Client: How does an antibody grip a surface where greasy side chains lie among acidic groups and the polar backbone of β-strands? The target is pyrimidine/purine nucleoside phosphorylase from Aliivibrio salmonicida.

Target sequence: MLTVNSYFDESVKSIGFEQNKNAISVGVMLPGSYTFGTNAAEKMTVVTGSLTIKRSSDADWVTFSSGEFFSVEGSSSFDVNVEIETAYLCEYL

Starting Fv: VH: EVQLVQSGAEVKKPGSSVKVSCKASGYTFTSARIHWVRQAPGQGLEWIGEIRTRSGKTNYNQKFKDRATLTVDKSTSTAYMELSSLRSEDTAVYYCARRQETPLLPIGFAIWGQGTLVTVSS VL: DIQMTQSPSSVSASVGDRVTITCKASQGSSLQFAWYQQKPGKSPKLLIYAAGYLYSGVPSRFSDSGSGTDFTLTISSLQPEDFATYFCQQYDDSSYTFGGGTKVEIK

Here is the predicted structure of the unmutated complex.
């Protein structure tokens, strides 16, 4: 079953599904600044574009480009700055 | 700590209006939606509406569309719910709540205000 | 508009019992489905979100099962702190409706 998710007044959208009982989504973020909160740990992979993020434990902002990935701890939050339209893959760890 | 703190209890006469406030702290106010939910004494939870705090766009339960007005003040990180033409059946606890978002999926209403009792009596 | 029909309206149970609560949505759609616990005089607390994921800090004795229109909350071994009222909710972007609630009481 496919699920459509929408965030931040349509500035972030994704399609969610399960693969081998793991939740996965593929989405796009428009340029902007966003704050997300997590419950369980998540892994994000940049498909095209870039994400500049700062997690609770990060000293400074870190940029991830196409093909790179990062994780965010559960029960946490992180900020994202997006300079160009960016596609991503996200999954529970 | 993420918190939603609501204004105090109100006693109102039928036909009047009430405006309940919900002050957010501990997070970026414009990064989340604020929802309003009420609960009449001994009853279940009833969704009133939501406001997207960045744009001010609203979405209302059709039952309340003509009487409820949701607004925000970004400078004070405060959301407001105004309900007009009050009747005795509007007596309830009114809650604000925040929907939590992850890049993977929305989580639901993880953070709630403490509730505001509104009593409508002659 | 999606309506949520929750049953039973109340349950009498003892500590250690397995408790199940059901919720039916009037339309199937539902990965955006949640369960809340509420104690008297308190705000609801999120237990389970997205039709099966446990919110942080919620004990593993809470679980949900189901799909489409039918969902079941299970408490596998009831504890003293679990006597409360439970609500289901669909929180789809187009509709935010709660079930009528189930009060879990001490027998």
């Amino acid at each position: 079953m496919l699920t459509v998710n929408s965030y931040f007044d349509e500035s972030v959208k994704s399609i969610g599904f399960e693969q081998n009982k793991n939740a996965i989504s593929v989405g796009v973020m428009l340029p902007g600044s966003y704050t997300f909160g997590t419950n369980a740990a998540e892994k994000m992979t940049v498909v095209t574009g870039s994400l500049t993020i700062k997690r609770s434990s990060d000293a400074d902002w870190v940029t991830f480009s196409s093909g790179e990935f990062f994780s965010v701890e559960g029960s946490s939050s992180f900020d994202v700055n997006v300079e160009i339209e960016t596609a991503y893959l996200c999954e529970y760890l | 700590e993420v918190q939603l703190v609501q204004s105090g209890a109100e006693v109102k006469k039928p036909g009047s209006s009430v405006k309940v406030s919900c002050k957010a702290s501990g997070y970026t106010f414009t990064s989340a939606r604020i929802h309003w939910v009420r609960q009449a004494p001994g009853q279940g939870l009833e969704w009133i509406g939501e406001i997207r705090t960045r744009s001010g766009k609203t979405n209302y339960n059709q039952k309340f569309k003509d009487r409820a007005t949701l607004t925000v003040d970004k400078s004070t990180s405060t959301a407001y719910m105004e309900l007009s033409s009050l009747r005795s059946e509007d007596t309830a606890v009114y809650y604000c709540a925040r929907r939590q978002e992850t890049p993977l999926l929305p989580i639901g209403f993880a953070i709630w205000g403490q509730g505001t009792l509104v009593t409508v009596s002659s | 508009d999606i309506q949520m029909t929750q049953s039973p309206s109340s349950v009498s149970a003892s500590v250690g019992d397995r408790v199940t609560i059901t919720c039916k949505a009037s339309q199937g759609s539902s990965l955006q489905f949640a369960w809340y616990q509420q104690k008297p005089g308190k705000s609801p607390k999120l237990l389970i979100y997205a039709a099966g994921y446990l919110y942080s800090g919620v004990p593993s004795r809470f679980s949900d099962s189901g799909s489409g229109t039918d969902f079941t909350l299970t408490i596998s071994s009831l504890q003293p702190e679990d006597f409360a009222t439970y609500f289901c909710q669909q929180y789809d972007d187009s509709s935010y409706t709660f079930g009528g609630g189930t009060k879990v009481e001490i027998k």

Consultant: It has to cover nonpolar surface while replacing the hydrogen bonds that polar groups make with water. The structures and binding effects here are computed, not measured, and may be mistaken. Binder residues carry HC or LC for heavy or light chain, numbered sequentially along each; unprefixed residues are the target's.

Client: LC Ser56 hydrogen-bonds to Ser75 and, through its backbone, to Asn39. Assess whether LC S56Y damages binding.

Consultant: It doesn't; predicted binding is stable. Tyrosine keeps the backbone bond and rests against Ser75, perhaps trading a hydrogen bond for comparable packing. The starting design stays.

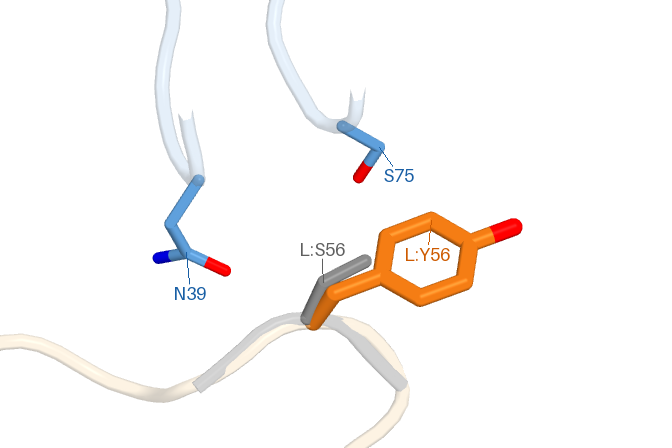
LC S56Y beside Asn39 and Ser75, with the old side chain gray, the new one orange and target residues blue. Here and below, any dashes link polar atoms that lie close in one sampled model; only those that persist from model to model count as bonds in the text.

Client: HC Gln100 grazes Gly37, Thr38 and Asn39, while HC Pro103 nestles among Phe36, Met44, Phe78, Tyr88 and Cys90. With HC Q100S and HC P103W, would the binder hold on more firmly?

Consultant: No, far less firmly, the prediction says, so both are dropped. No reliable bound structure emerges. Tryptophan may overfill the proline's hydrophobic pocket, though the two mutations aren't separated.

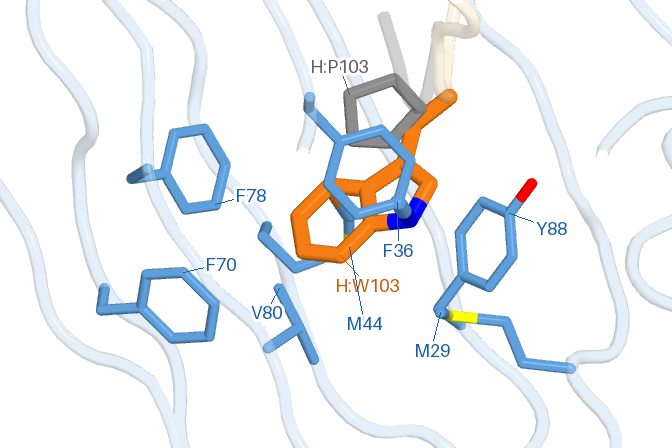
HC P103W with Phe36, Met44, Phe78 and Tyr88.

Client: HC Ser31, in CDR-H1, lies against Thr35. Does HC S31D render the binder less effective?

Consultant: No; it is modelled as about equally effective, and isn't kept. Aspartate hydrogen-bonds to Thr35 and reaches Phe8, but HC Arg52 loses its salt bridge to Asp9, possibly offsetting that gain.

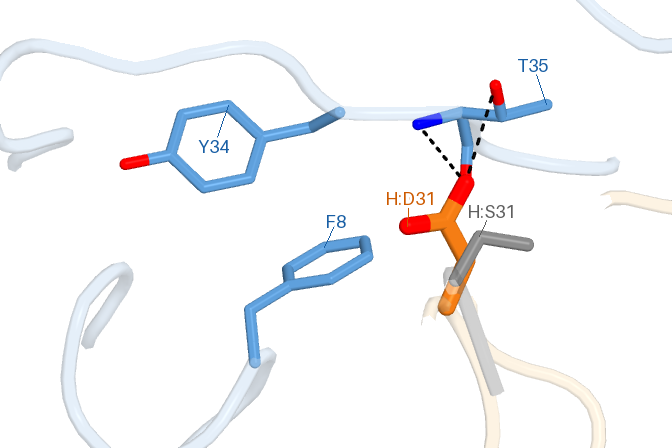
HC S31D with Phe8, Tyr34 and Thr35.

Client: HC Leu105, in CDR-H3, bonds to Tyr7 through its backbone. Choose one label for HC L105G: beneficial, detrimental or neutral.

Consultant: Beneficial, by prediction, making this the best design so far. The backbone bond survives, and LC Leu31 and LC Gln32 now touch Thr3. Shedding a side chain with little apparent role may let the loop settle more comfortably.

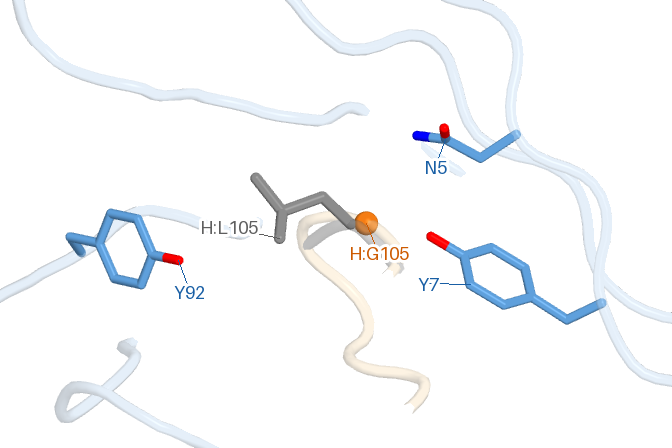
HC L105G with Asn5, Tyr7 and Tyr92.

Client: HC Ser31 still touches Thr35. Does HC S31M favor binding or disfavor it?

Consultant: Neither, it seems from the model, so serine stays. Methionine spreads across Phe8, Tyr34 and Thr35, but CDR-H2 loses polar links to Asp9 and Ser33, which may cancel the benefit.

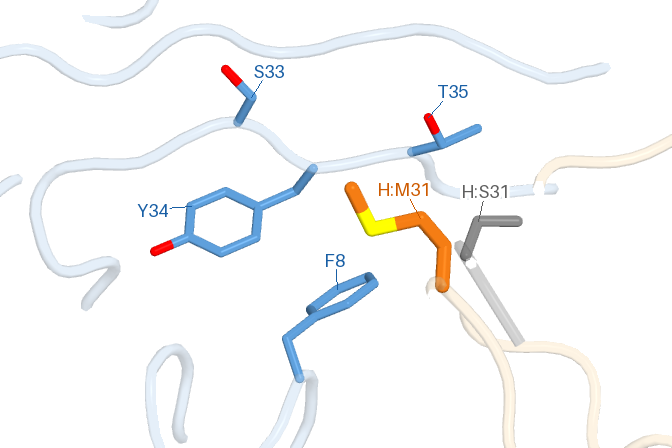
HC S31M with Phe8, Ser33, Tyr34 and Thr35.

Client: HC Arg52 forms a salt bridge with Asp9, and HC Leu104 covers Ala23 through Ser25, Glu42, and Cys90 through Tyr92. Assess whether HC R52Y with HC L104A damages binding.

Consultant: It does; predicted binding suffers, and the pair is discarded. Tyrosine meets Asp9 without a complementary charge, while alanine retains packing against Cys90 and Tyr92 and adds a backbone bond to Glu42. Losing the charge could matter, but this variant cannot apportion blame.

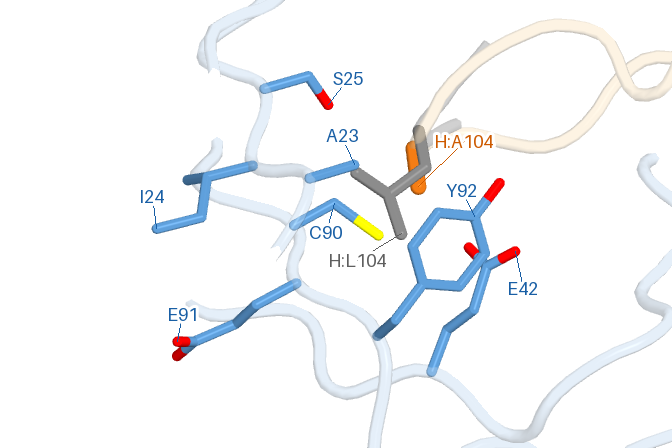
HC L104A with Ala23, Glu42, Cys90 and Tyr92.

Client: HC Thr102 touches Gly37 and hydrogen-bonds to Glu42. Its backbone binds Tyr7, as does that of HC Gly105, and HC Leu104 spans Ala23 and Tyr92. Would HC T102K, HC L104A and HC G105L together give a firmer hold?

Consultant: No, a far weaker one is predicted, and none is retained. The model cannot place the binder with confidence, so new contacts are unknown. Lysine may crowd the threonine's site despite the nearby acid, and restoring leucine reverses an earlier gain.

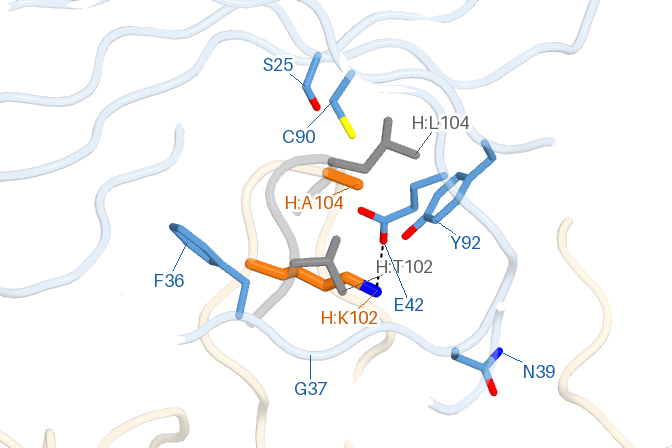
HC L104A and HC T102K with Gly37, Glu42, Cys90 and Tyr92.

Client: Besides HC Thr102 at Glu42, there is LC Gln32, touching Thr3 and bonding to Asn5, and LC Tyr55, against Asn39. Do HC T102F, LC Q32N and LC Y55H render the binder less effective?

Consultant: Yes, less effective in the prediction, so the set is rejected. Phenylalanine lies along Gly37 through Asn39 but cannot hydrogen-bond to Glu42. Asparagine keeps the Asn5 bond, and histidine only brushes Asn39. HC Pro103 also loses Tyr88, suggesting a disturbed loop tip.

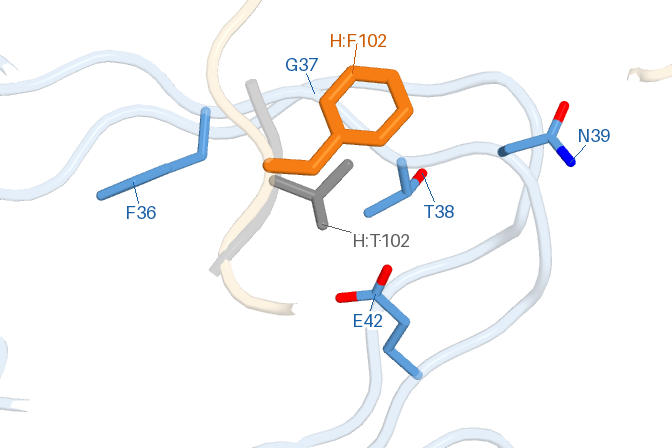
HC T102F with Gly37, Thr38, Asn39 and Glu42.

Client: HC Arg54 and HC Gln100 currently bond to the backbones of Ser33 and Thr38 respectively, and LC Gln32 meets Thr3 and Asn5. Which label fits HC R54K, HC Q100M and LC Q32N: beneficial, detrimental or neutral?

Consultant: Beneficial, as computed; all three enter the best design so far. Lysine scarcely reaches Ser33, methionine lies against Thr38 and Asn39, and asparagine still bonds to Asn5. The new packing may outweigh the lost hydrogen bonds, but no single mutation can take credit.

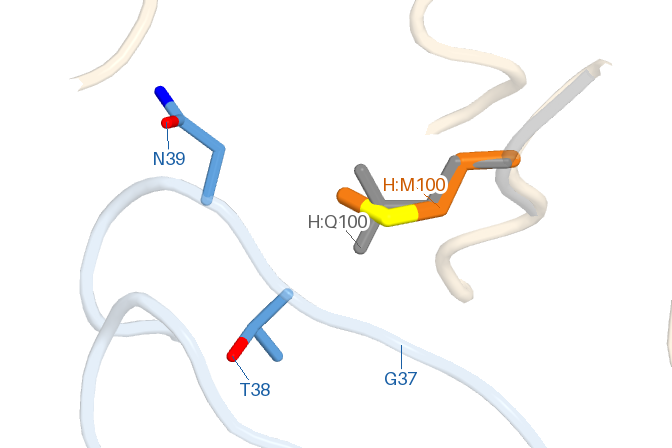
HC Q100M with Gly37, Thr38 and Asn39.

Client: HC Gly105 has its backbone bond to Tyr7, and LC Phe33 makes no lasting target contact. Does HC G105F with LC F33L favor binding or disfavor it?

Consultant: It slightly disfavors predicted binding, so neither is adopted. The new ring reaches Ala23 and Tyr92, but HC Pro103 loses its bond to Ser25 and HC Ile107 leaves Asn39. Bulk here may displace neighboring residues, though the LC mutation could contribute.

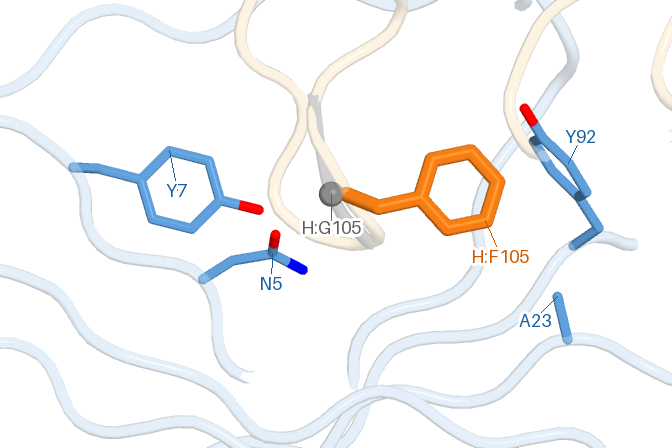
HC G105F with Asn5, Tyr7, Ala23 and Tyr92.

Client: HC Ser31 rests on Thr35, while HC Ala32 has no consistent target partner. Assess whether HC S31M with HC A32Y damages binding.

Consultant: It doesn't; predicted binding improves, and this becomes the best design so far. Methionine covers Phe8, Tyr34 and Thr35, while tyrosine touches Phe8 and bonds to the Thr35 backbone. Since methionine alone is neutral in an earlier variant, the gain probably needs the tyrosine, alone or in partnership.

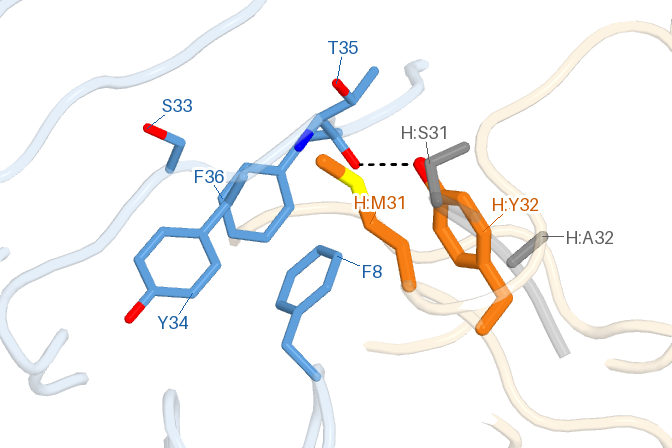
HC S31M and HC A32Y with Phe8, Tyr34 and Thr35.

Client: HC Leu104 now contacts Ala23, Ile24 and Cys90 through Tyr92, with backbone bonds to Ser25 and Glu42. With HC L104A alone, would the binder hold on more firmly?

Consultant: No, about as firmly as before in the model, and leucine stays. Alanine preserves both bonds and still touches Cys90 and Tyr92, so the longer side chain seems dispensable. That points toward the accompanying mutations in the earlier variants containing HC L104A.

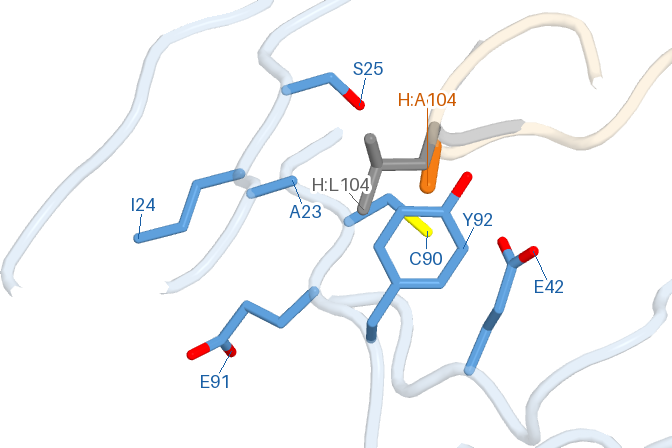
HC L104A with Ser25, Glu42, Cys90 and Tyr92.

Client: HC Met31 covers Phe8, Tyr34 and Thr35, HC Pro106 sits against Asn5 and Tyr7, and LC Ser29 skims Met1. Do HC M31T, HC P106I and LC S29I render the binder less effective?

Consultant: No; expected binding is about equal, and none is carried forward. Each isoleucine reproduces its predecessor's contacts. Threonine hardly reaches Phe8 and Thr35, again suggesting that methionine's packing adds little.

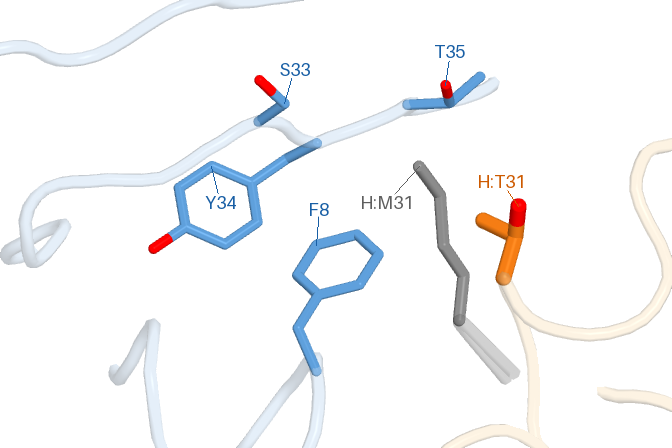
HC M31T with Phe8, Ser33, Tyr34 and Thr35.

Client: Take HC Met31 by Phe8, HC Thr102 by Gly37 and Glu42, and HC Leu104 by Ala23 and Tyr92. Is the combination HC M31D, HC T102S and HC L104A beneficial, detrimental or neutral?

Consultant: Detrimental, by prediction, so it is set aside. Aspartate bonds to Thr35, but neighboring HC Tyr32 loses Phe8 and Thr35. Serine keeps the Glu42 bond without the Gly37 packing, and alanine lacks the backbone bonds to Ser25 and Glu42. Several small losses may be adding up.

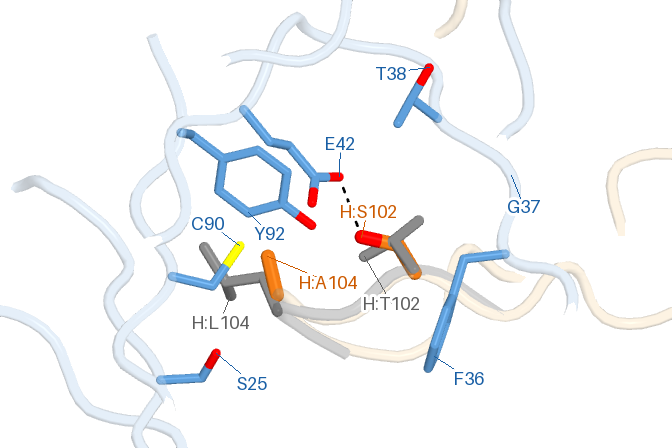
HC L104A and HC T102S with Ser25, Gly37, Glu42 and Tyr92.

Client: HC Pro106 lies against Asn5 and Tyr7. Does HC P106I by itself favor binding or disfavor it?

Consultant: Neither, the prediction suggests, so proline remains. Isoleucine touches the same residues, implying that nonpolar contact matters more here than proline's rigidity.

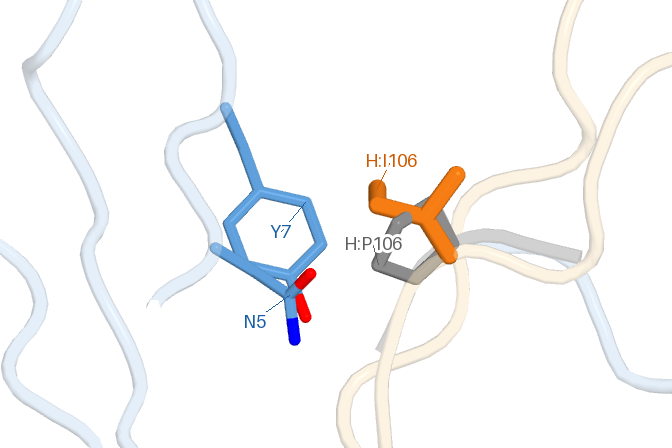
HC P106I with Asn5 and Tyr7.

Client: Which design comes out best overall?

Consultant: The one carrying HC S31M, HC A32Y, HC R54K, HC Q100M, HC L105G and LC Q32N. It is predicted to bind far better than the start, with a confidently modelled interface.

Its sequence: VH: EVQLVQSGAEVKKPGSSVKVSCKASGYTFTMYRIHWVRQAPGQGLEWIGEIRTKSGKTNYNQKFKDRATLTVDKSTSTAYMELSSLRSEDTAVYYCARRMETPLGPIGFAIWGQGTLVTVSS VL: DIQMTQSPSSVSASVGDRVTITCKASQGSSLNFAWYQQKPGKSPKLLIYAAGYLYSGVPSRFSDSGSGTDFTLTISSLQPEDFATYFCQQYDDSSYTFGGGTKVEIK

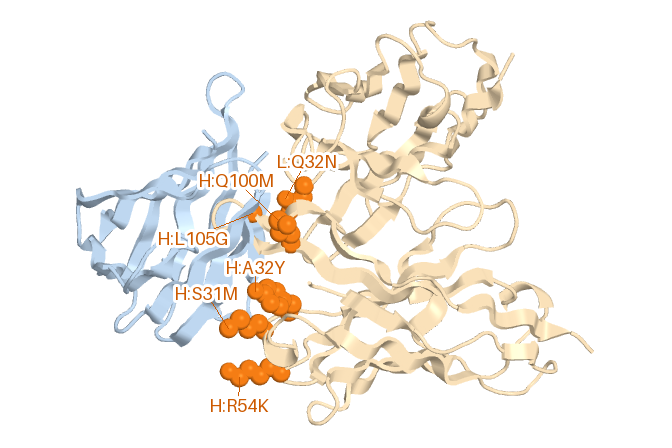
The whole final complex, with the target pale blue, the binder pale orange and side chains that differ from the start as orange spheres.

Client: What does this target want from a binder?

Consultant: The predictions favor a closely fitted CDR-H3, with compact HC Pro103 in the hydrophobic pocket, HC Thr102 offering a hydroxyl to Glu42 and packing against Gly37, and HC Gly105 bonding to Tyr7 through its backbone. HC Leu104 tolerates alanine, and HC Pro106 tolerates isoleucine.

Around that core, they favor aromatic HC Tyr32 by Phe8 and Thr35, positive HC Arg52 near Asp9 and Glu10, and HC Met100 along Thr38, though all three rest on combined mutations. LC Tyr49 and CDR-L2 surround Asn39, and an amide at LC position 32 pairs with Asn5.

They argue against bulky replacements at HC positions 102, 103 and 105, and against trimming several contacts at once. Extra contact at HC position 31 alone brings no predicted gain, so preserving the fit of CDR-H3 appears to matter more than simply touching more surface.